# A nanobody against a GyrI-like domain protein, change by change

The nanobody covered a surface where helices lay beside strands and a loop, mixing hydrophobic side chains with acidic residues and exposed backbone. That surface belonged to a GyrI-like small molecule binding domain-containing protein from a marine sediment metagenome. All structures and binding outcomes here were computed, and none was measured experimentally.

Target sequence: MEKILIATVQHKHGTNFYAAKSLSGLTKQLAKYTRDWWDKECFDIQMPKSEIDQVDTYFINVDSESLELSGHIEIYD

Starting nanobody: QVQLQESGGGLVQPGGSLRLSCAASGDFPNVYSVGWYRQAPGHQRELVAVKLSAVLASYTESVKGRFTISRDNARKMVYLQMNSLKPEDTAVYYCNAREEDDDDDDDPGYQYWGQGTQVTVSS

The predicted pose of the binder on its target:
């Protein structure tokens, strides 16, 4: 009965996977990823305060990386 | 408070397109997310699409690549563009809006629902 969402971030070193029960939960993880790389990839852009804006700004401006989101996936034992 | 009303449903042939509209009233700019759900007779209501931002949107797998959710805050509108429609897309479609939740927990915020608009895809 449990459903999750998966996000993938493709970058020059490989692919990161994130999972959460909600899009809000994915956003928190993705925002942390964008903060970790902000100084290197978005050095000329002020980091927004909101995590939603952090994710939007990062992936809109960092052309060498891509974000993909799944639909809801059922989890089985 | 937010009130939602859907429109744009109807009868369409397989492979056709429809655009659903959802007119919002009240405090729409403060809603955290917008979404579309659908319910066929004898089935549970299922999520079709949810959108938080330009980059943060998710779709159920059966509609991914065919449906697009959008939001116009200035006009207080939510849209669902439905392309390449299939008979299995036949359902009542409901517009949904959710208020911002506390960022420190996973509890969903308050939800608002429209009354629904019927979409029928038939040969």
């Amino acid at each position: 009965m449990e459903k999750i969402l998966i996000a993938t971030v493709q970058h020059k070193h490989g692919t990161n996977f994130y999972a959460a029960k909600s899009l809000s939960g994915l956003t928190k993880q993705l925002a942390k990823y964008t903060r970790d790389w902000w100084d290197k990839e978005c050095f000329d852009i002020q980091m927004p305060k909101s995590e939603i804006d952090q994710v939007d700004t990062y992936f809109i401006n960092v052309d060498s990386e891509s974000l993909e989101l799944s639909g809801h996936i059922e989890i089985y034992d | 408070q937010v009130q939602l009303q859907e429109s744009g449903g109807g009868l369409v042939q397989p492979g056709g397109s429809l655009r659903l509209s959802c007119a919002a009233s009240g405090d729409f700019p403060n809603v955290y997310s917008v979404g579309w759900y659908r319910q066929a007779p004898g089935h549970q209501r299922e999520l079709v699409a949810v959108k938080l931002s330009a980059v943060l949107a998710s779709y159920t797998e059966s509609v991914k690549g065919r449906f697009t959710i959008s939001r116009d805050n200035a006009r207080k509108m939510v849209y669902l563009q439905m392309n390449s429609l299939k008979p299995e897309d036949t359902a009542v479609y409901y517009c949904n809006a959710r208020e911002e939740d506390d960022d420190d927990d996973d509890d969903p915020g308050y939800q608002y629902w429209g009354q629904g608009t019927q979409v029928t895809v038939s040969s």

Residues were numbered sequentially along each chain, not by an antibody scheme. At the start, the binder's CDR2 lay across target L23, T27, I52, V55, D56 and I60, while its framework reached the stretch from target L69 to H72. Each trial altered the best design so far, called the template, and was compared with it. Every change was in the binder.

## Trial 1: Y59D

With Y59D in CDR2, predicted affinity fell sharply. The tyrosine had only grazed target S70, G71 and H72, yet the aspartate variant could not be placed reliably on the target. Such light contacts did not explain the loss, though the ring may have supported the binder's own structure. The starting design remained the template.

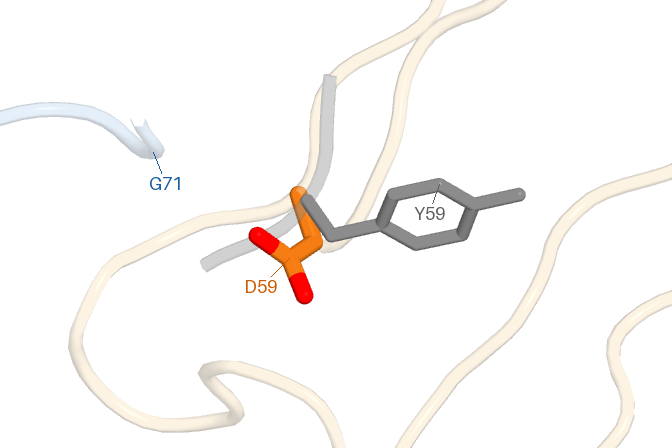
Y59D near target G71, with the old side chain gray, the new one orange and the target blue. Here and below, any dashes link polar atoms that lie close in one sampled model; the discussion ignores those that don't recur across predictions.

## Trial 2: A54K + D101E

Pairing A54K in CDR2 with D101E in CDR3 raised predicted affinity. The lysine kept the backbone hydrogen bond to target D56 and added packing against target I60. The glutamate reached target S24, whereas the shorter aspartate had made no lasting contact. Extra reach plausibly helped, but neither change was tested alone. Both entered the template.

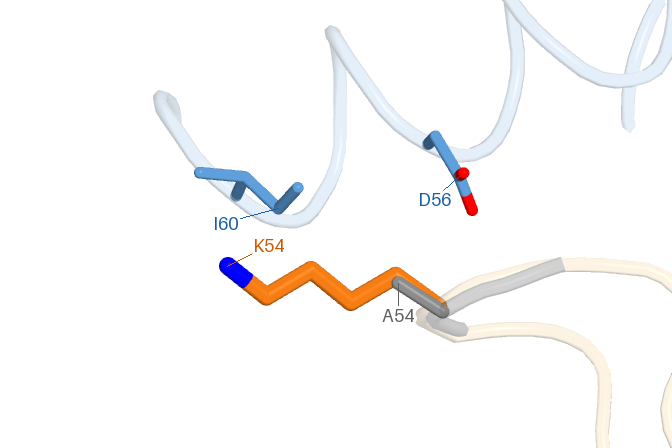
A54K with target D56 and I60.

## Trial 3: V55R + Y59T

Predicted affinity fell when CDR2 carried V55R + Y59T. Binder V55 had nestled against target V55, D56 and I60. Arginine kept the D56 contacts but exchanged the others for target F59. At binder position 59, backbone hydrogen bonding moved from target G71 to H72. A charged side chain may have suited the hydrophobic patch poorly, or the missing tyrosine may have mattered. Neither change was kept.

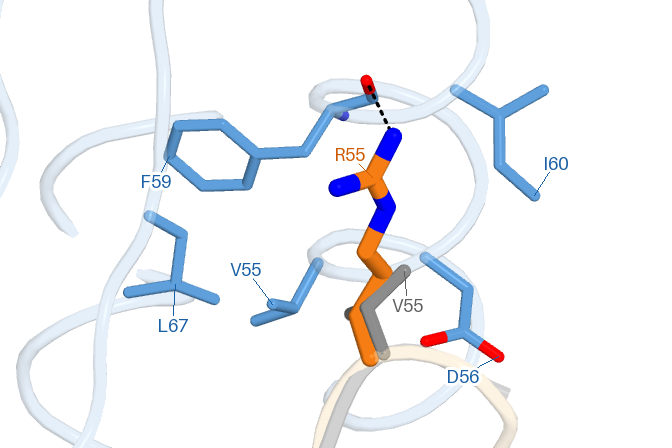
V55R among target V55, D56, F59, I60 and L67.

## Trial 4: L56I

The CDR2 change L56I raised predicted affinity and joined the template. Leucine had rested against target T27, I52 and V55, while isoleucine retained only T27 and V55, so added contact was not the explanation. Isoleucine branches closer to the backbone, and may have fitted the site better or steadied the loop.

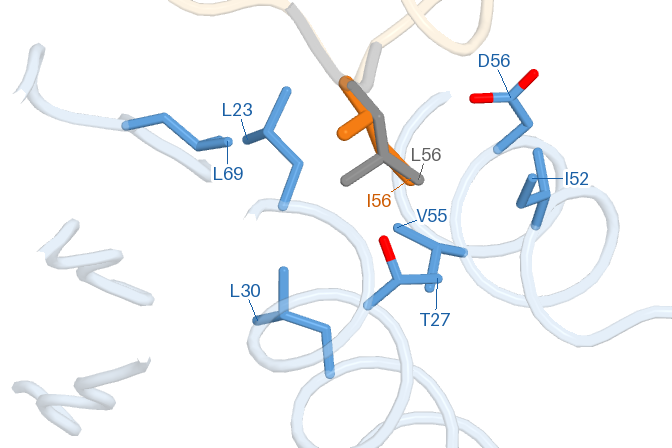
L56I surrounded by target L23, T27, I52, V55 and their neighbours.

## Trial 5: K54P + S58T

K54P + S58T, both in CDR2, lowered predicted affinity and were dropped. Proline, which has no backbone NH, lost the hydrogen bond to target D56 and the packing against target I60. Threonine kept serine's contacts with target L23 and S70 and also bonded to the G71 backbone. Nearby packing shifted too. The lost bond to D56 seemed the likelier cause, although the pairing left that open.

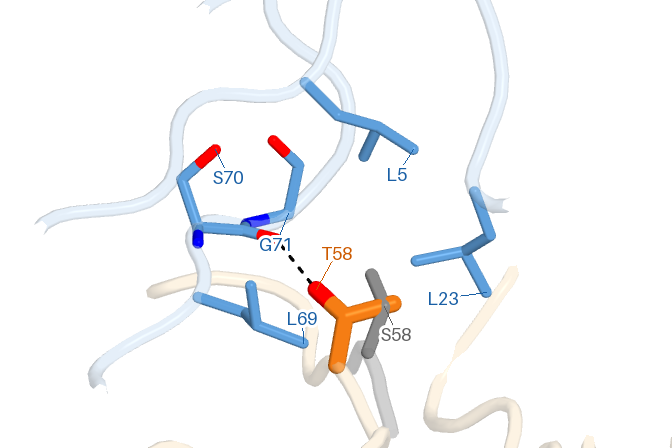
S58T beside target L5, L23, L69, S70 and G71.

## Trial 6: S53R + K54R

With S53R + K54R in CDR2, predicted affinity fell steeply, and the template stood. R53 formed a salt bridge with target D53, and R54 with target D56. However, the serine's hydrogen bond to D56 vanished, and binder V55, I56 and S58 lost contact with target V55, T27 and L23, respectively. The bulky arginines may have paired their charges at the cost of unseating the loop.

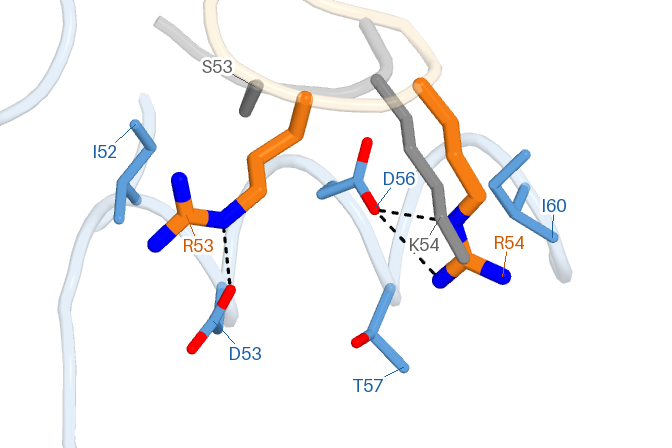
S53R and K54R facing target I52, D53, D56, T57 and I60.

## Trial 7: Y32D + K54R

Combining Y32D in CDR1 with K54R in CDR2 lowered predicted affinity. The tyrosine had leaned on target I52, but aspartate found no stable partner. Arginine reproduced lysine's contacts with target D56 and I60, while contact with target L23 passed from binder S58 to I56. Losing the aromatic packing was a plausible cause, though not an isolated one. The template was unchanged.

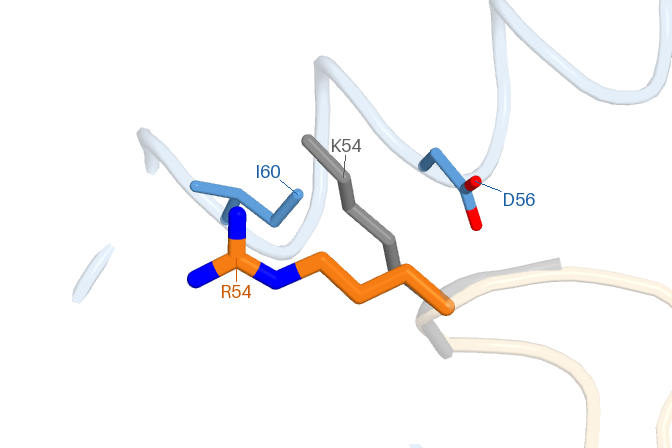
K54R next to target D56 and I60.

## Trial 8: A57K

A57K in CDR2 left predicted affinity about level and was not adopted. Like alanine, lysine merely brushed target L69, suggesting that the position had room for a long, charged side chain. Binder V55 gained contact with target L67, and binder I56 with target I52, without evident benefit.

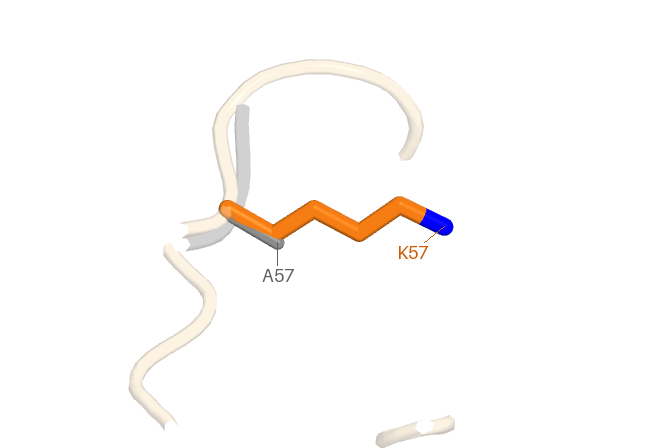
A57K, with no target residue near enough to be drawn.

## Trial 9: Y59K

A large fall in predicted affinity followed Y59K in CDR2. The tyrosine had been in only faint contact with target G71, but the lysine variant yielded no dependable binding arrangement. Both charges had now fared badly here, which pointed to a need for the tyrosine itself, or at least an uncharged residue. Y59 stayed.

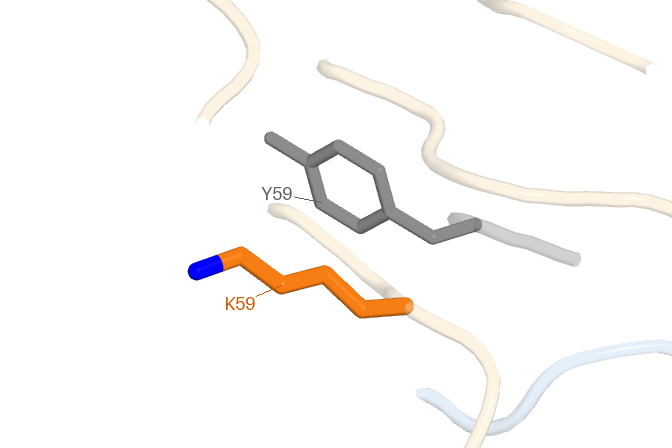
Y59K, with no target residue within drawing distance.

## Trial 10: I56F

Predicted affinity fell far below the template's with I56F in CDR2. Isoleucine had fitted against target T27 and V55, whereas the phenylalanine variant had no trustworthy placement. The rigid ring was probably too large for a site that accepted leucine and isoleucine, so hydrophobicity alone seemed insufficient. The change was discarded.

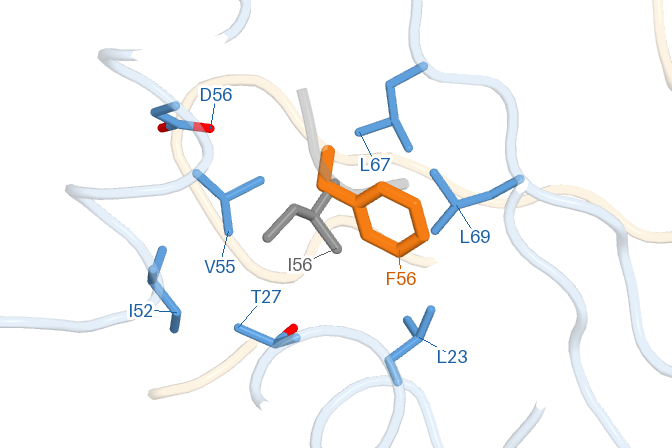
I56F laid onto the template's pose, among target residues including L23, T27, I52 and V55.

## Trial 11: S53R + S58F

S53R + S58F in CDR2 sent predicted affinity sharply down. Binder S53 had hydrogen-bonded to target D56, and binder S58 had touched target L23 and bonded to the S70 backbone. With both enlarged, the complex could not be modelled with confidence. Crowding at either site could have been responsible, and the template kept both serines.

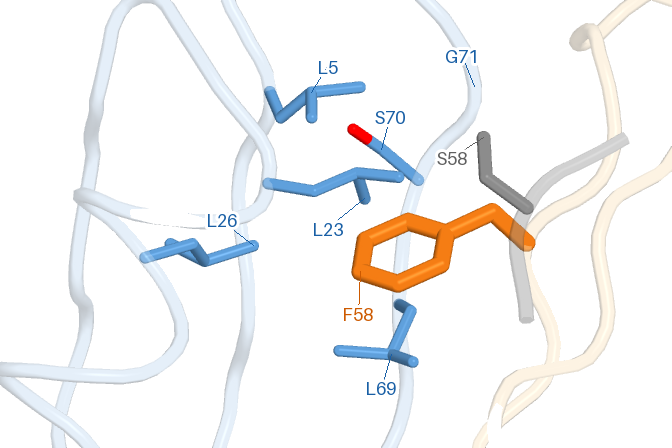
S58F with target L5, L23, L26, L69, S70 and G71.

## Trial 12: S58P

Predicted affinity held about steady with S58P in CDR2. Proline gave up the hydrogen bond to target S70 but kept contact with target L23 and added L69. Among other shifts, binder L47 met target H72. New packing may have offset the missing bond, which appeared dispensable with this compact replacement. The template retained serine.

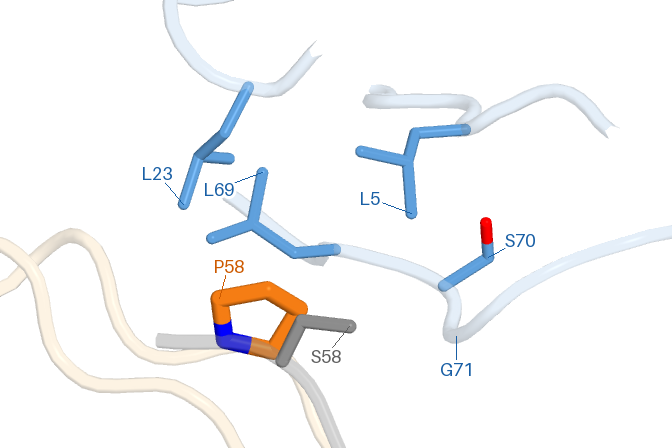
S58P against target L5, L23, L69, S70 and G71.

## Trial 13: A57I

With A57I in CDR2, predicted affinity rose, and the variant became the template. Isoleucine, like alanine, hardly reached target L69. Binder K54, V55 and I56 gained packing against target D56, L67 and I52, respectively, while binder Y32 left I52. The L67 and I52 gains had also accompanied the neutral A57K, so contacts did not fully explain the rise. The branched side chain may have helped shape the loop.

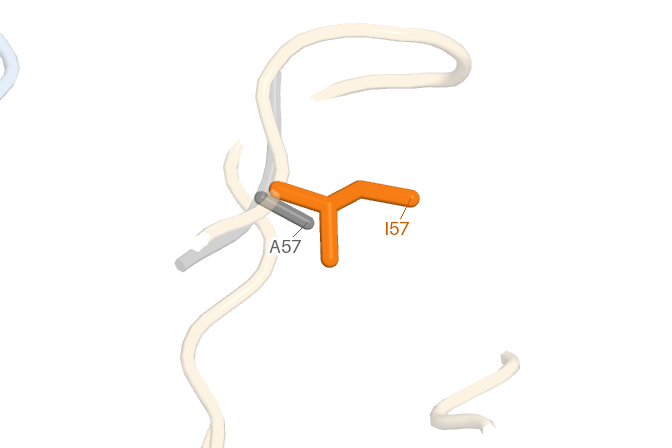
A57I, with no target residue close enough to appear.

## Trial 14: I57A + S58F

Together, I57A and S58F in CDR2 caused a large fall in predicted affinity, and neither was kept. Phenylalanine spread over target L5, L23, L69, S70 and G71 but lacked serine's hydrogen bond. Meanwhile, binder V50, K54 and I56 lost packing against target L23, D56 and T27, respectively. The ring may have wedged the loop away, although undoing the favorable A57I probably contributed as well.

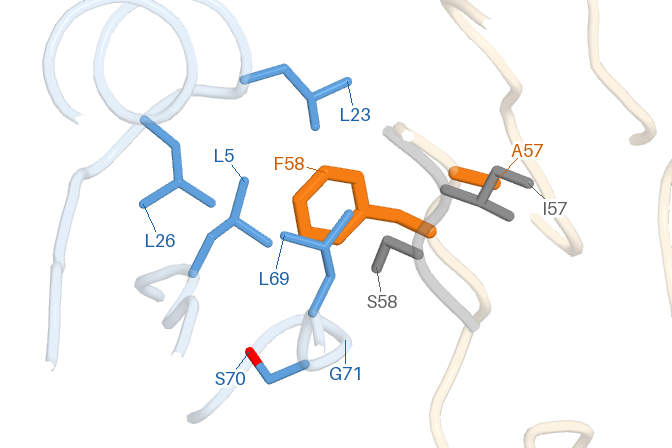
I57A and S58F near target L5, L23, L26, L69, S70 and G71.

## Trial 15: L52P

L52P in CDR2 lowered predicted affinity, so leucine stayed. Proline still met target L23, but binder V55 traded target L67 for F59, and binder I56 lost target I52. These more distant effects suggested that proline's constrained backbone had repositioned the loop.

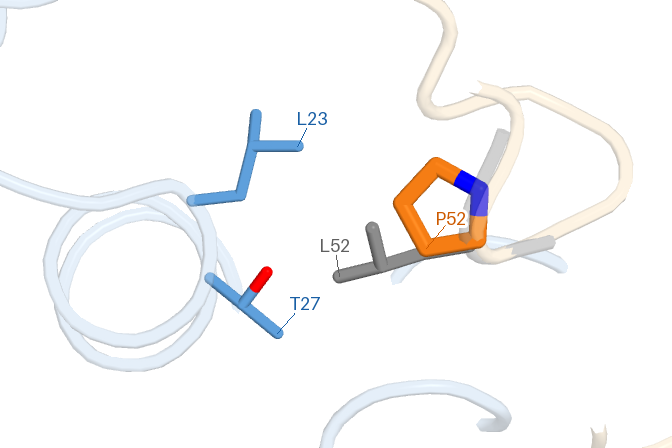
L52P beside target L23 and T27.

## Trial 16: I56P

Predicted affinity fell heavily with I56P in CDR2. Isoleucine had contacted target T27, I52 and V55, while the proline variant settled into no reliable position. Proline probably filled less of this hydrophobic site and may also have distorted the backbone. The template kept I56.

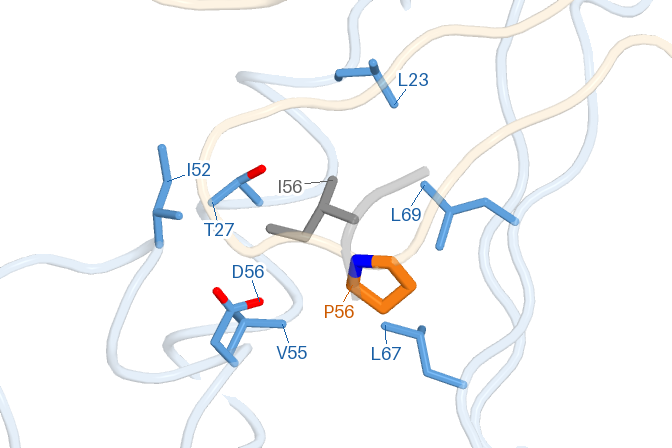
I56P superimposed on the template's pose, with target residues including T27, I52, V55 and D56.

## The resulting design

The best design came from trial 13 and carried A54K + L56I + A57I + D101E. Its predicted affinity was far above the starting nanobody's, and its interface was modelled with confidence.

Final sequence: QVQLQESGGGLVQPGGSLRLSCAASGDFPNVYSVGWYRQAPGHQRELVAVKLSKVIISYTESVKGRFTISRDNARKMVYLQMNSLKPEDTAVYYCNAREEEDDDDDDPGYQYWGQGTQVTVSS

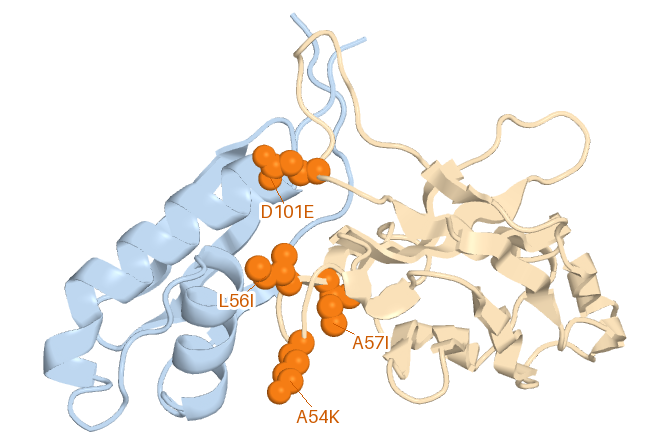
The whole final complex, with the target pale blue, the binder pale orange and side chains that differ from the start as orange spheres.

## What the predictions favored

CDR2 carried most of the modelled interface. Binder S53 and the backbone of K54 and V55 hydrogen-bonded to target D56, while binder V50 and L52 covered target L23. The predictions favored branched aliphatic residues at binder positions 55 to 57: valine against target V55, I60 and L67, isoleucine against target T27, I52 and V55, and another isoleucine that scarcely met the target.

Along target E68 to G71, they favored a compact binder residue at 58, serine or proline, and tyrosine at 59. Binder framework residues E61 and K64 bonded to the target backbone there, with K64 also forming a salt bridge to E68. Binder K54 and E101, favored as a pair, extended the contact to target I60 and S24.

The predictions argued against charge at binder position 59, phenylalanine or proline at 56, and proline at 52. Arginine at 53 or 55, phenylalanine at 58, proline at 54 and aspartate at 32 also looked best avoided, though each was seen only alongside another change. Overall, a closely seated CDR2 appeared to matter more to predicted affinity than extra salt bridges or bulkier side chains.